The starting design was a 112-residue nanobody, modelled against the strands and loops of a capsular polysaccharide assembling protein CapF C-terminal domain-containing protein from Pseudomonadota. All structures and binding outcomes here were computed predictions, not measurements.

Target sequence: MFEFDLMTKAKNWDVPYYIEPLVRHSDERGALFEAMRFTSQNIPTGGQVYVYTVEPGVRRGDHYHAKKMEWFSCVSGTVRLLMKTPQRDLVDEVLDSDAPKMVYAGPGTSHAVVNETGITAVVVAYASKEFDPSNPDTILEPAD

Starting nanobody: EVQLVESGGGLVQAGGSLRLSCVASGITFMSSVMAWYRQPPGNERDWVATIAGKEAFYADSVKGRFTVSRDNAKNTLYLQMNSLEPEDTATYYCWDEFRFIWGQGTLVTVSS

Here is the predicted structure of the unmutated complex.
Amino acid sequence: MFEFDLMTKAKNWDVPYYIEPLVRHSDERGALFEAMRFTSQNIPTGGQVYVYTVEPGVRRGDHYHAKKMEWFSCVSGTVRLLMKTPQRDLVDEVLDSDAPKMVYAGPGTSHAVVNETGITAVVVAYASKEFDPSNPDTILEPAD
Amino acid sequence: EVQLVESGGGLVQAGGSLRLSCVASGITFMSSVMAWYRQPPGNERDWVATIAGKEAFYADSVKGRFTVSRDNAKNTLYLQMNSLEPEDTATYYCWDEFRFIWGQGTLVTVSS
């Protein structure tokens, strides 16, 4: 049985962060889930998709963007997500690829991922703008 | 373990110069895009300079005074800081754009 949610509405991403569970469709061939749907979720196009690994014991991130919006999901393995909002509220979530979630980090929300497991994790991310080395949008800030 | 380690900070009089280094360990090559940031006391971390391949980019406040460079054979990023002003007092951080890591920083204090 698969689930098609036609009731998914366009999002207003004018929030510090958002975390949404994804439906994982699995059988003996493997698994599928839709990490992002640009039109139906009102995700701006023209950005940059990237994929990165997080080896056991590794922490990545500890930064926020002044203008960029960022969506990401742990698609293999497990990471611990840390975020700190502009209001300094703290978020500590487990991103387990067996129960996948989409994470949105809005402008000003610092974020980091930590792999506290013994298995490599994989994250797929989308940023609303491509990286521009002449005008970086990144500000270093611990997420805890 | 992958680490960036900044060094070369210290106390210097206004008008002086310092050269900061950032050594990357646990990796064969730094990312093609590396940057320097700084955090003045009690303030947010500000962008200082970026080196992307052979091109260098600078914040307006440091143009003409600071030079970013890299030595790939030594896996080291440099920041040459000349004509230092008290406003340059900060902890300086090295940032690897594609690895999303930065180090503990090195303190620069510019006295008047």
């Amino acid at each position: 049985m698969f689930e098609f949610d036609l009731m998914t509405k366009a999002k207003n991403w004018d929030v510090p962060y958002y975390i949404e569970p994804l439906v994982r469709h699995s059988d003996e061939r493997g698994a599928l889930f839709e990490a992002m749907r640009f039109t139906s979720q009102n995700i701006p196009t023209g950005g940059q998709v990237y994929v990165y690994t997080v080896e056991p014991g590794v922490r990545r991130g500890d930064h926020y963007h002044a203008k960029k919006m960022e969506w990401f999901s742990c698609v293999s393995g497990t990471v611990r997500l840390l975020m700190k909002t502009p209001q300094r509220d703290l978020v500590d979530e487990v991103l387990d690829s067996d129960a996948p979630k989409m994470v949105y980090a809005g402008p000003g929300t610092s974020h980091a991922v930590v792999n506290e497991t013994g298995i490599t994790a994989v994250v797929v991310a989308y940023a609303s703008k491509e990286f521009d080395p002449s005008n970086p949008d990144t500000i270093l800030e611990p997420a805890d | 373990e992958v680490q960036l380690v900044e060094s070369g900070g210290g106390l210097v009089q206004a008008g002086g110069s310092l050269r900061l280094s950032c050594v990357a360990s646990g990796i064969t090559f730094m990312s093609s895009v590396m940057a320097w940031y700084r955090q003045p006391p009690g303030n947010e971390r500000d962008w200082v300079a970026t080196i992307a391949g052979k091109e260098a980019f600078y914040a307006d406040s440091v143009k003409g005074r600071f030079t970013v460079s890299r030595d790939n054979a030594k896996n080291t990023l440099y920041l040459q800081m000349n004509s230092l002003e008290p406003e340059d007092t900060a902890t300086y951080y090295c940032w690897d754009e594609f690895r999303f890591i930065w180090g503990q920083g090195t303190l620069v204090t510019v006295s008047s």

Residues were numbered sequentially along each chain, not by an antibody scheme. The nanobody used its framework as well as its CDR loops. Its V33 (CDR1) and E97 (CDR3) lay against target F131, while its T50, A52 and F57 (CDR2) gathered around target P133. In CDR3, W95 touched target H63, T138 and L140, and F100 formed a backbone hydrogen bond with target G61. From the framework, Y37, E44 and W102 hydrogen-bonded to target T138, Y64 and D62, respectively.

This design was the first reference. Each candidate was built from the current reference and replaced it only by ranking better.

## Candidate 1: T50I, F100D

With T50I in CDR2 and F100D in CDR3, predicted binding was improved. Isoleucine kept the contact with target P133 and also reached P136, a nonpolar side chain suited to two proline rings. Aspartate gave up the phenylalanine's packing against target Y50, Y52, R60 and H63, but kept the backbone pairing with G61 and added hydrogen bonds to G61 and H63.

The framework also gained contacts: E44 and D46 met target I139, and R45 formed a backbone hydrogen bond with target L140. Binder W95 lost target H63, and binder R99 lost its hydrogen bond to target R60. Neither substitution could be credited alone, and both were carried into the new reference.

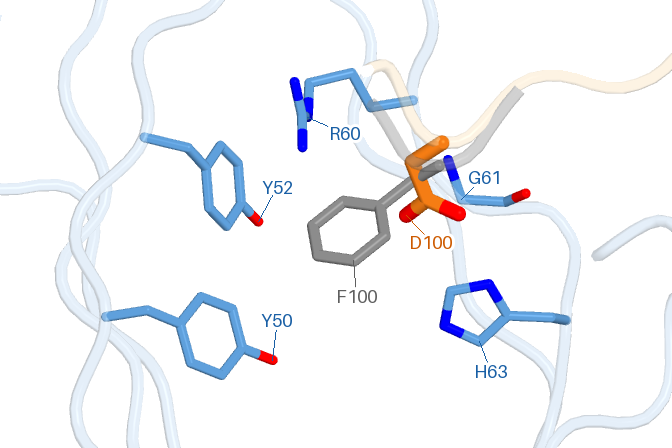
F100D, with the old side chain in gray, the new one in orange, and target Y50, Y52, R60, G61 and H63 in blue. Dashes in these pictures mark polar contacts in a single prediction; a bond that most other predictions lack is treated as absent in the text.

## Candidate 2: V33I, I50L, A52L

V33I in CDR1, with I50L and A52L in CDR2, ranked far worse. In the reference these positions covered target F131, P133 and P136, but this candidate could not be placed with confidence. All three stayed hydrophobic, so added bulk or altered branching may have spoiled the fit.

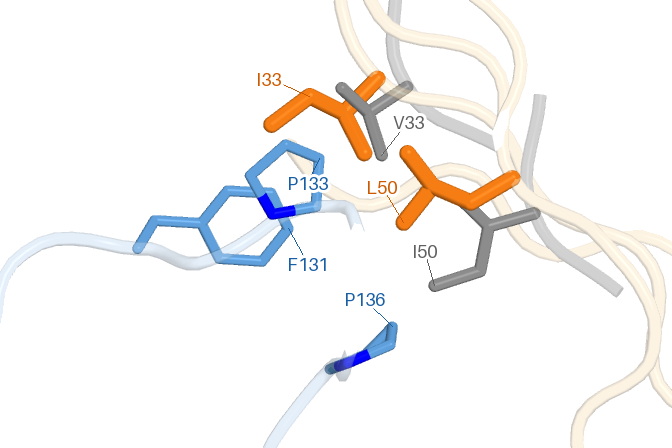
I50L and V33I beside target F131, P133 and P136.

## Candidate 3: F57I, R99P, D100S

Combining F57I in CDR2 with R99P and D100S in CDR3 greatly reduced predicted binding, and no reliable complex emerged. Binder F57 had rested against target P133 and S134, and D100 had hydrogen-bonded to target G61 and H63. Losing the ring or the carboxylate could have been costly, as could a proline constraining the backbone next to those bonds.

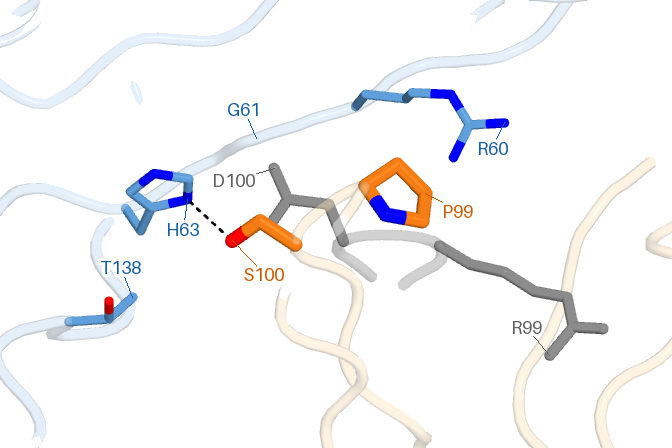
D100S and R99P with target R60, G61, H63 and T138.

## Candidate 4: F98Y

The single CDR3 substitution F98Y gave a candidate predicted to bind much worse. Both residues made the same backbone hydrogen bond to target R60, and the added hydroxyl found no target partner. Binder E44 and D46 lost contact with target I139, suggesting a shift in seating, but the local contacts did not explain so large a drop.

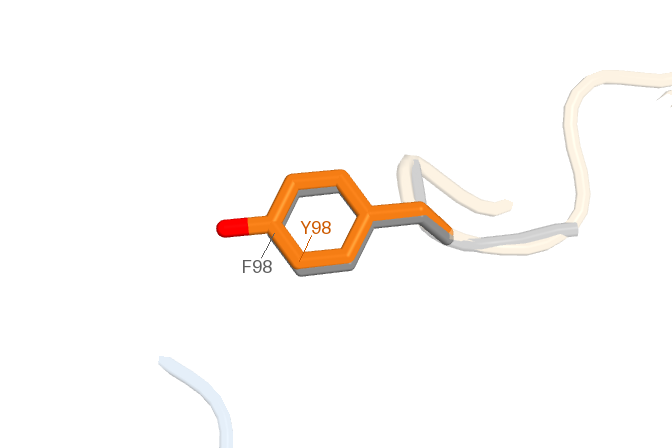
F98Y, with no target residue close enough to be drawn.

## Candidate 5: F57Y, W95F, R99Q

F57Y in CDR2, together with W95F and R99Q in CDR3, ranked far worse and left the binding geometry uncertain. Binder W95 had spanned target F131, T138 and L140, a surface that a smaller ring might cover poorly. The new hydroxyl at binder position 57, near target P133, or the lost charge at 99 could also have contributed.

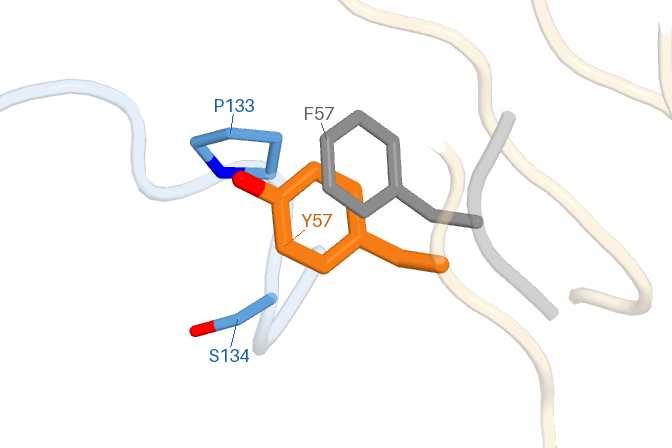
F57Y beside target P133 and S134.

## Candidate 6: V33R, F57P, W95F

Predicted binding was sharply reduced by V33R, F57P and W95F, one in each CDR. No dependable arrangement was found. Plausible liabilities included a long charged side chain where valine had met target F131, the loss of an aromatic ring over target P133, and again the smaller ring at binder position 95.

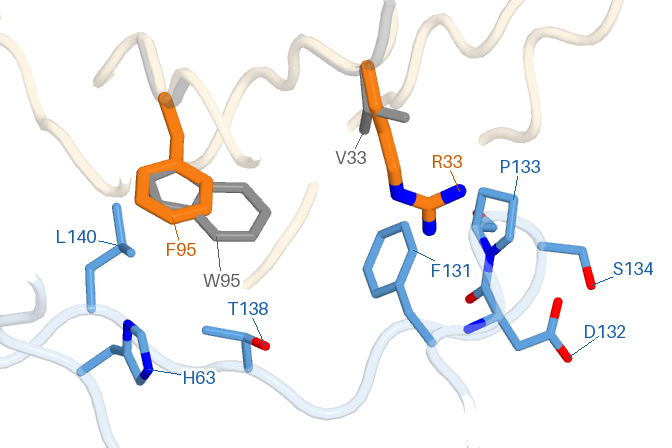
W95F and V33R, laid onto the reference pose, with target residues including H63, F131, P133, T138 and L140.

## Candidate 7: E55K

The CDR2 charge reversal E55K ranked far worse. Neither side chain touched the target consistently, yet binder E44 and D46 lost target I139, and binder R45 lost a salt bridge to target E141. Direct contacts at the substituted position offered no explanation, although longer-range electrostatics or a change in loop shape might have mattered.

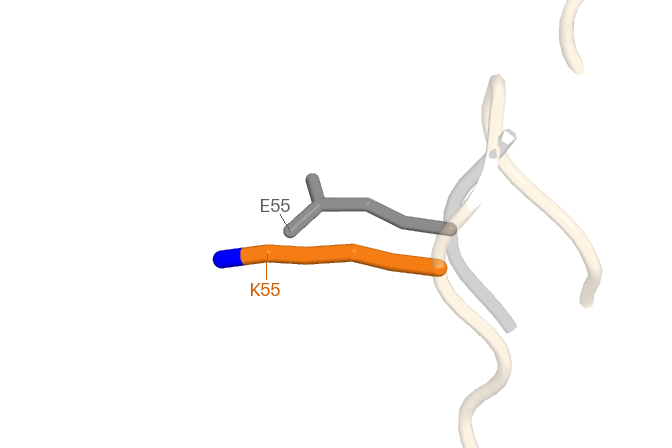
E55K, with no target residue near enough to show.

## Candidate 8: V33T

With only V33T in CDR1, the nanobody was predicted to bind far worse, and its position on the target became uncertain. Threonine is about the size of valine but has a hydroxyl in place of a methyl group. With the neighbours it had in this reference, that polarity may have weakened the contact with target F131.

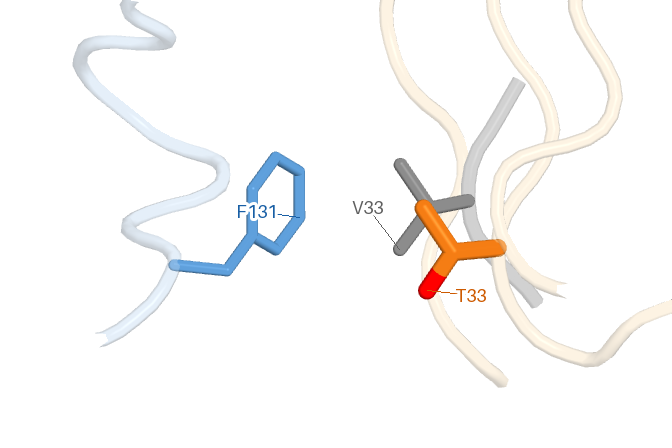
V33T next to target F131.

## Candidate 9: E97D, F98E, R99L

Three consecutive CDR3 substitutions, E97D, F98E and R99L, strongly reduced predicted binding. Binder E97 had lain against target F131, and F98 had made a backbone hydrogen bond to target R60. The new contacts could not be read reliably, but a shorter side chain, a missing ring and a more negative charge could each have unsettled the loop.

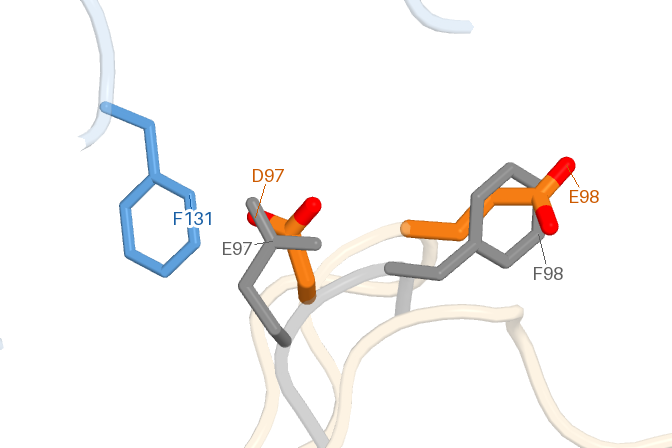
F98E and E97D with target F131.

## Candidate 10: I50T, A52Y

The reversion I50T, paired with A52Y in CDR2, ranked much worse. Threonine gained a hydrogen bond to the backbone of target P133 but lost P136, while tyrosine only touched P133, as alanine had. Framework contacts with target I139 and L140 also thinned. The result was consistent with a preference for isoleucine at binder position 50, though the bulkier residue at 52 could equally have been responsible.

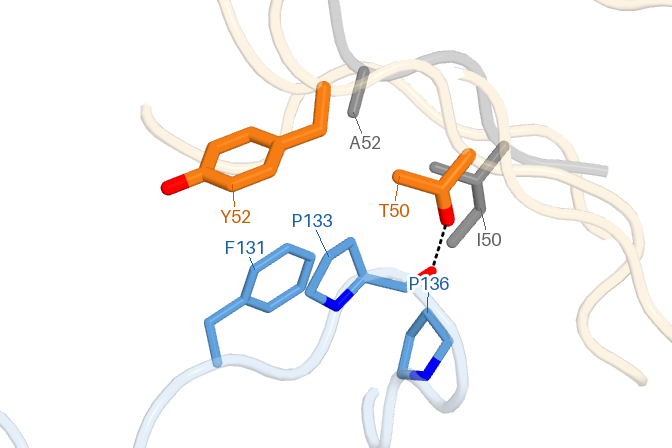
I50T and A52Y beside target F131, P133 and P136.

## Candidate 11: V33T, E97Y, R99H

The candidate carrying V33T in CDR1 with E97Y and R99H in CDR3 was predicted to bind better. Binder T33 and Y97 both lay against target F131, and Y97 added a hydrogen bond to target Y50. H99, like the arginine before it, only grazed target R60. Binder D100 lost its packing with target G61 and its hydrogen bond to target H63.

V33T alone had ranked far worse, so one or both CDR3 substitutions apparently offset or changed its effect. Tyrosine was a plausible cause, since an aromatic ring suits a phenylalanine neighbour better than a charged glutamate does, but it was not tested alone. All three substitutions entered the reference.

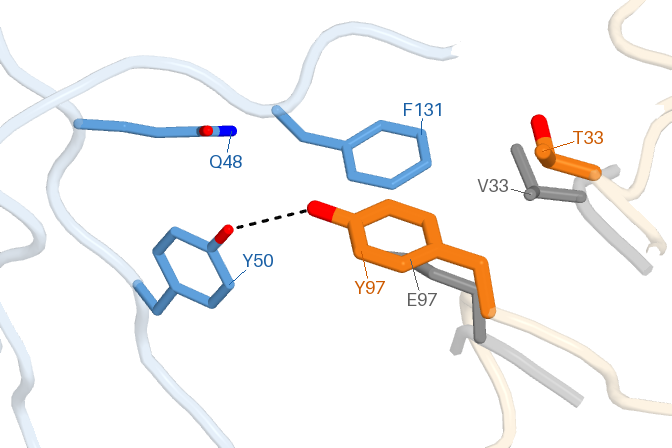
E97Y and V33T with target Q48, Y50 and F131.

## Candidate 12: T33H, W95Q, F98G

T33H in CDR1, with W95Q and F98G in CDR3, ranked far worse than the new reference and gave no trustworthy placement. Glutamine removed the broad ring that had covered target T138 and L140. Histidine may also have crowded target F131, and glycine may have loosened CDR3.

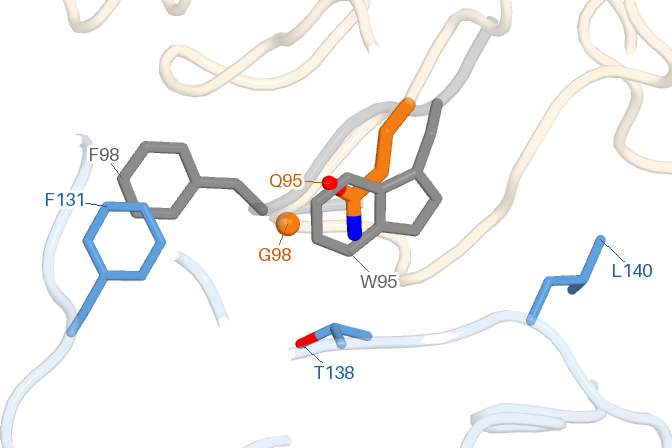
W95Q and F98G with target F131, T138 and L140.

## Candidate 13: W95Y, Y97I, D100R

After W95Y, Y97I and D100R, all in CDR3, predicted binding was greatly reduced, and the complex was poorly defined. Isoleucine could not supply the tyrosine's hydrogen bond to target Y50, and the ring facing target T138 and L140 shrank. Arginine also brought a positive charge near target R60, where repulsion was plausible.

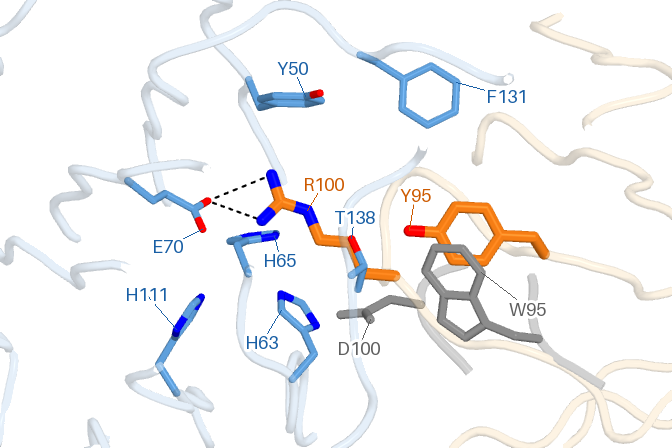
D100R and W95Y among target residues including Y50, H63, F131 and T138.

## Candidate 14: I50F, F98H, D100E

I50F in CDR2, combined with F98H and D100E in CDR3, ranked far worse, although each position gained a contact. Binder F50 reached target F131 as well as both prolines, and H98 made a backbone hydrogen bond to target R60. Binder E100 added a salt bridge to R60 while keeping the bond to target G61. These contacts did not explain the drop, though the larger side chains at 50 and 100 may have introduced strain.

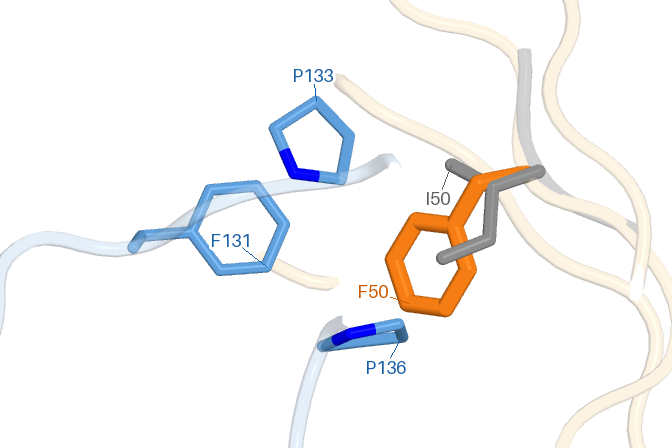
I50F beside target F131, P133 and P136.

## Candidate 15: F98Y

F98Y in CDR3, made on the current reference, improved predicted binding and was kept. Both rings only brushed target R60, so no new contact accounted for the gain. The same substitution had ranked far worse in candidate 4, before the binder carried T33, Y97 and H99. Its effect therefore depended on the surrounding sequence, perhaps through the shape of CDR3.

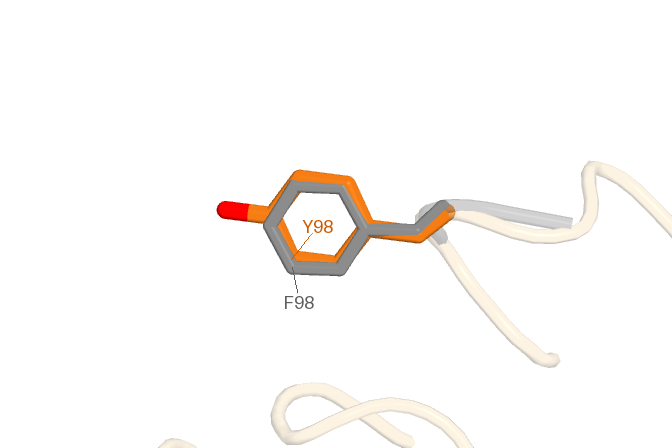
F98Y, with no target residue within drawing distance.

## Candidate 16: F57Y, Y97G

With F57Y in CDR2 and Y97G in CDR3, the nanobody was predicted to bind much worse and had no well-supported position on the target. Glycine removed the ring that had met target F131 and probably made the loop more flexible. The tyrosine near target P133 and S134 may have contributed too, but it was never tested alone.

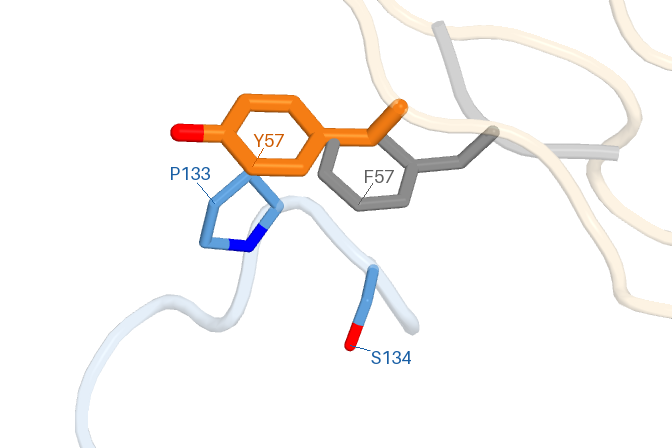
F57Y next to target P133 and S134.

## The final design

Candidate 15 was the best overall. It ranked far better than the start, had a confidently predicted interface, and carried V33T, T50I, E97Y, F98Y, R99H and F100D.

Final nanobody: EVQLVESGGGLVQAGGSLRLSCVASGITFMSSTMAWYRQPPGNERDWVAIIAGKEAFYADSVKGRFTVSRDNAKNTLYLQMNSLEPEDTATYYCWDYYHDIWGQGTLVTVSS

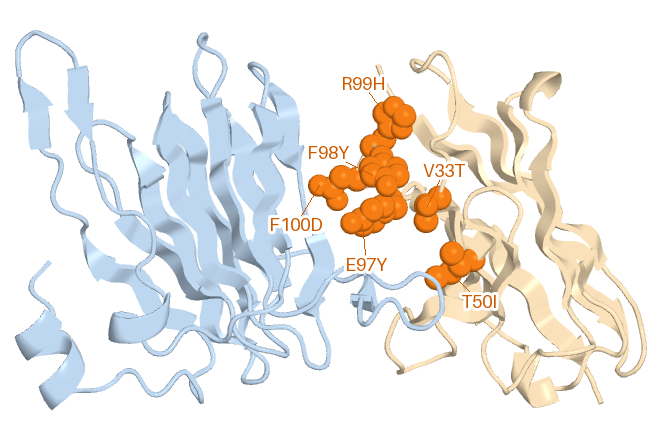
The whole final complex, with the target in pale blue, the binder in pale orange and the side chains that differ from the start as orange spheres.

## What the predictions favored

The predictions favored a binder whose framework lay along the target's T138 to L140 strand. Binder Y37 and R45 hydrogen-bonded to that backbone, E44 and D46 met target I139, R45 paired with target E141, and W102 bridged target D62, L140 and P142. These positions were never varied, so their importance was inferred from contacts.

Over target F131, P133 and P136, the favored surface was largely nonpolar and closely sized: binder W47, isoleucine at 50, a small alanine at 52, phenylalanine at 57, tryptophan at 95 and tyrosine at 97. Near target R60 and G61, the preferred residue at binder position 100 was a short, acidic aspartate, which in the final model made a salt bridge to R60 and a hydrogen bond to the G61 backbone. Binder T33 and Y98 were favored only in the company of Y97 and H99.

The changes to avoid were lysine at binder position 55 and, on the less direct evidence of combined substitutions, enlarging A52 or replacing I50, F57, W95, Y97 or D100. Extra contacts alone did not ensure better predicted binding, and a substitution had to be judged alongside its neighbours.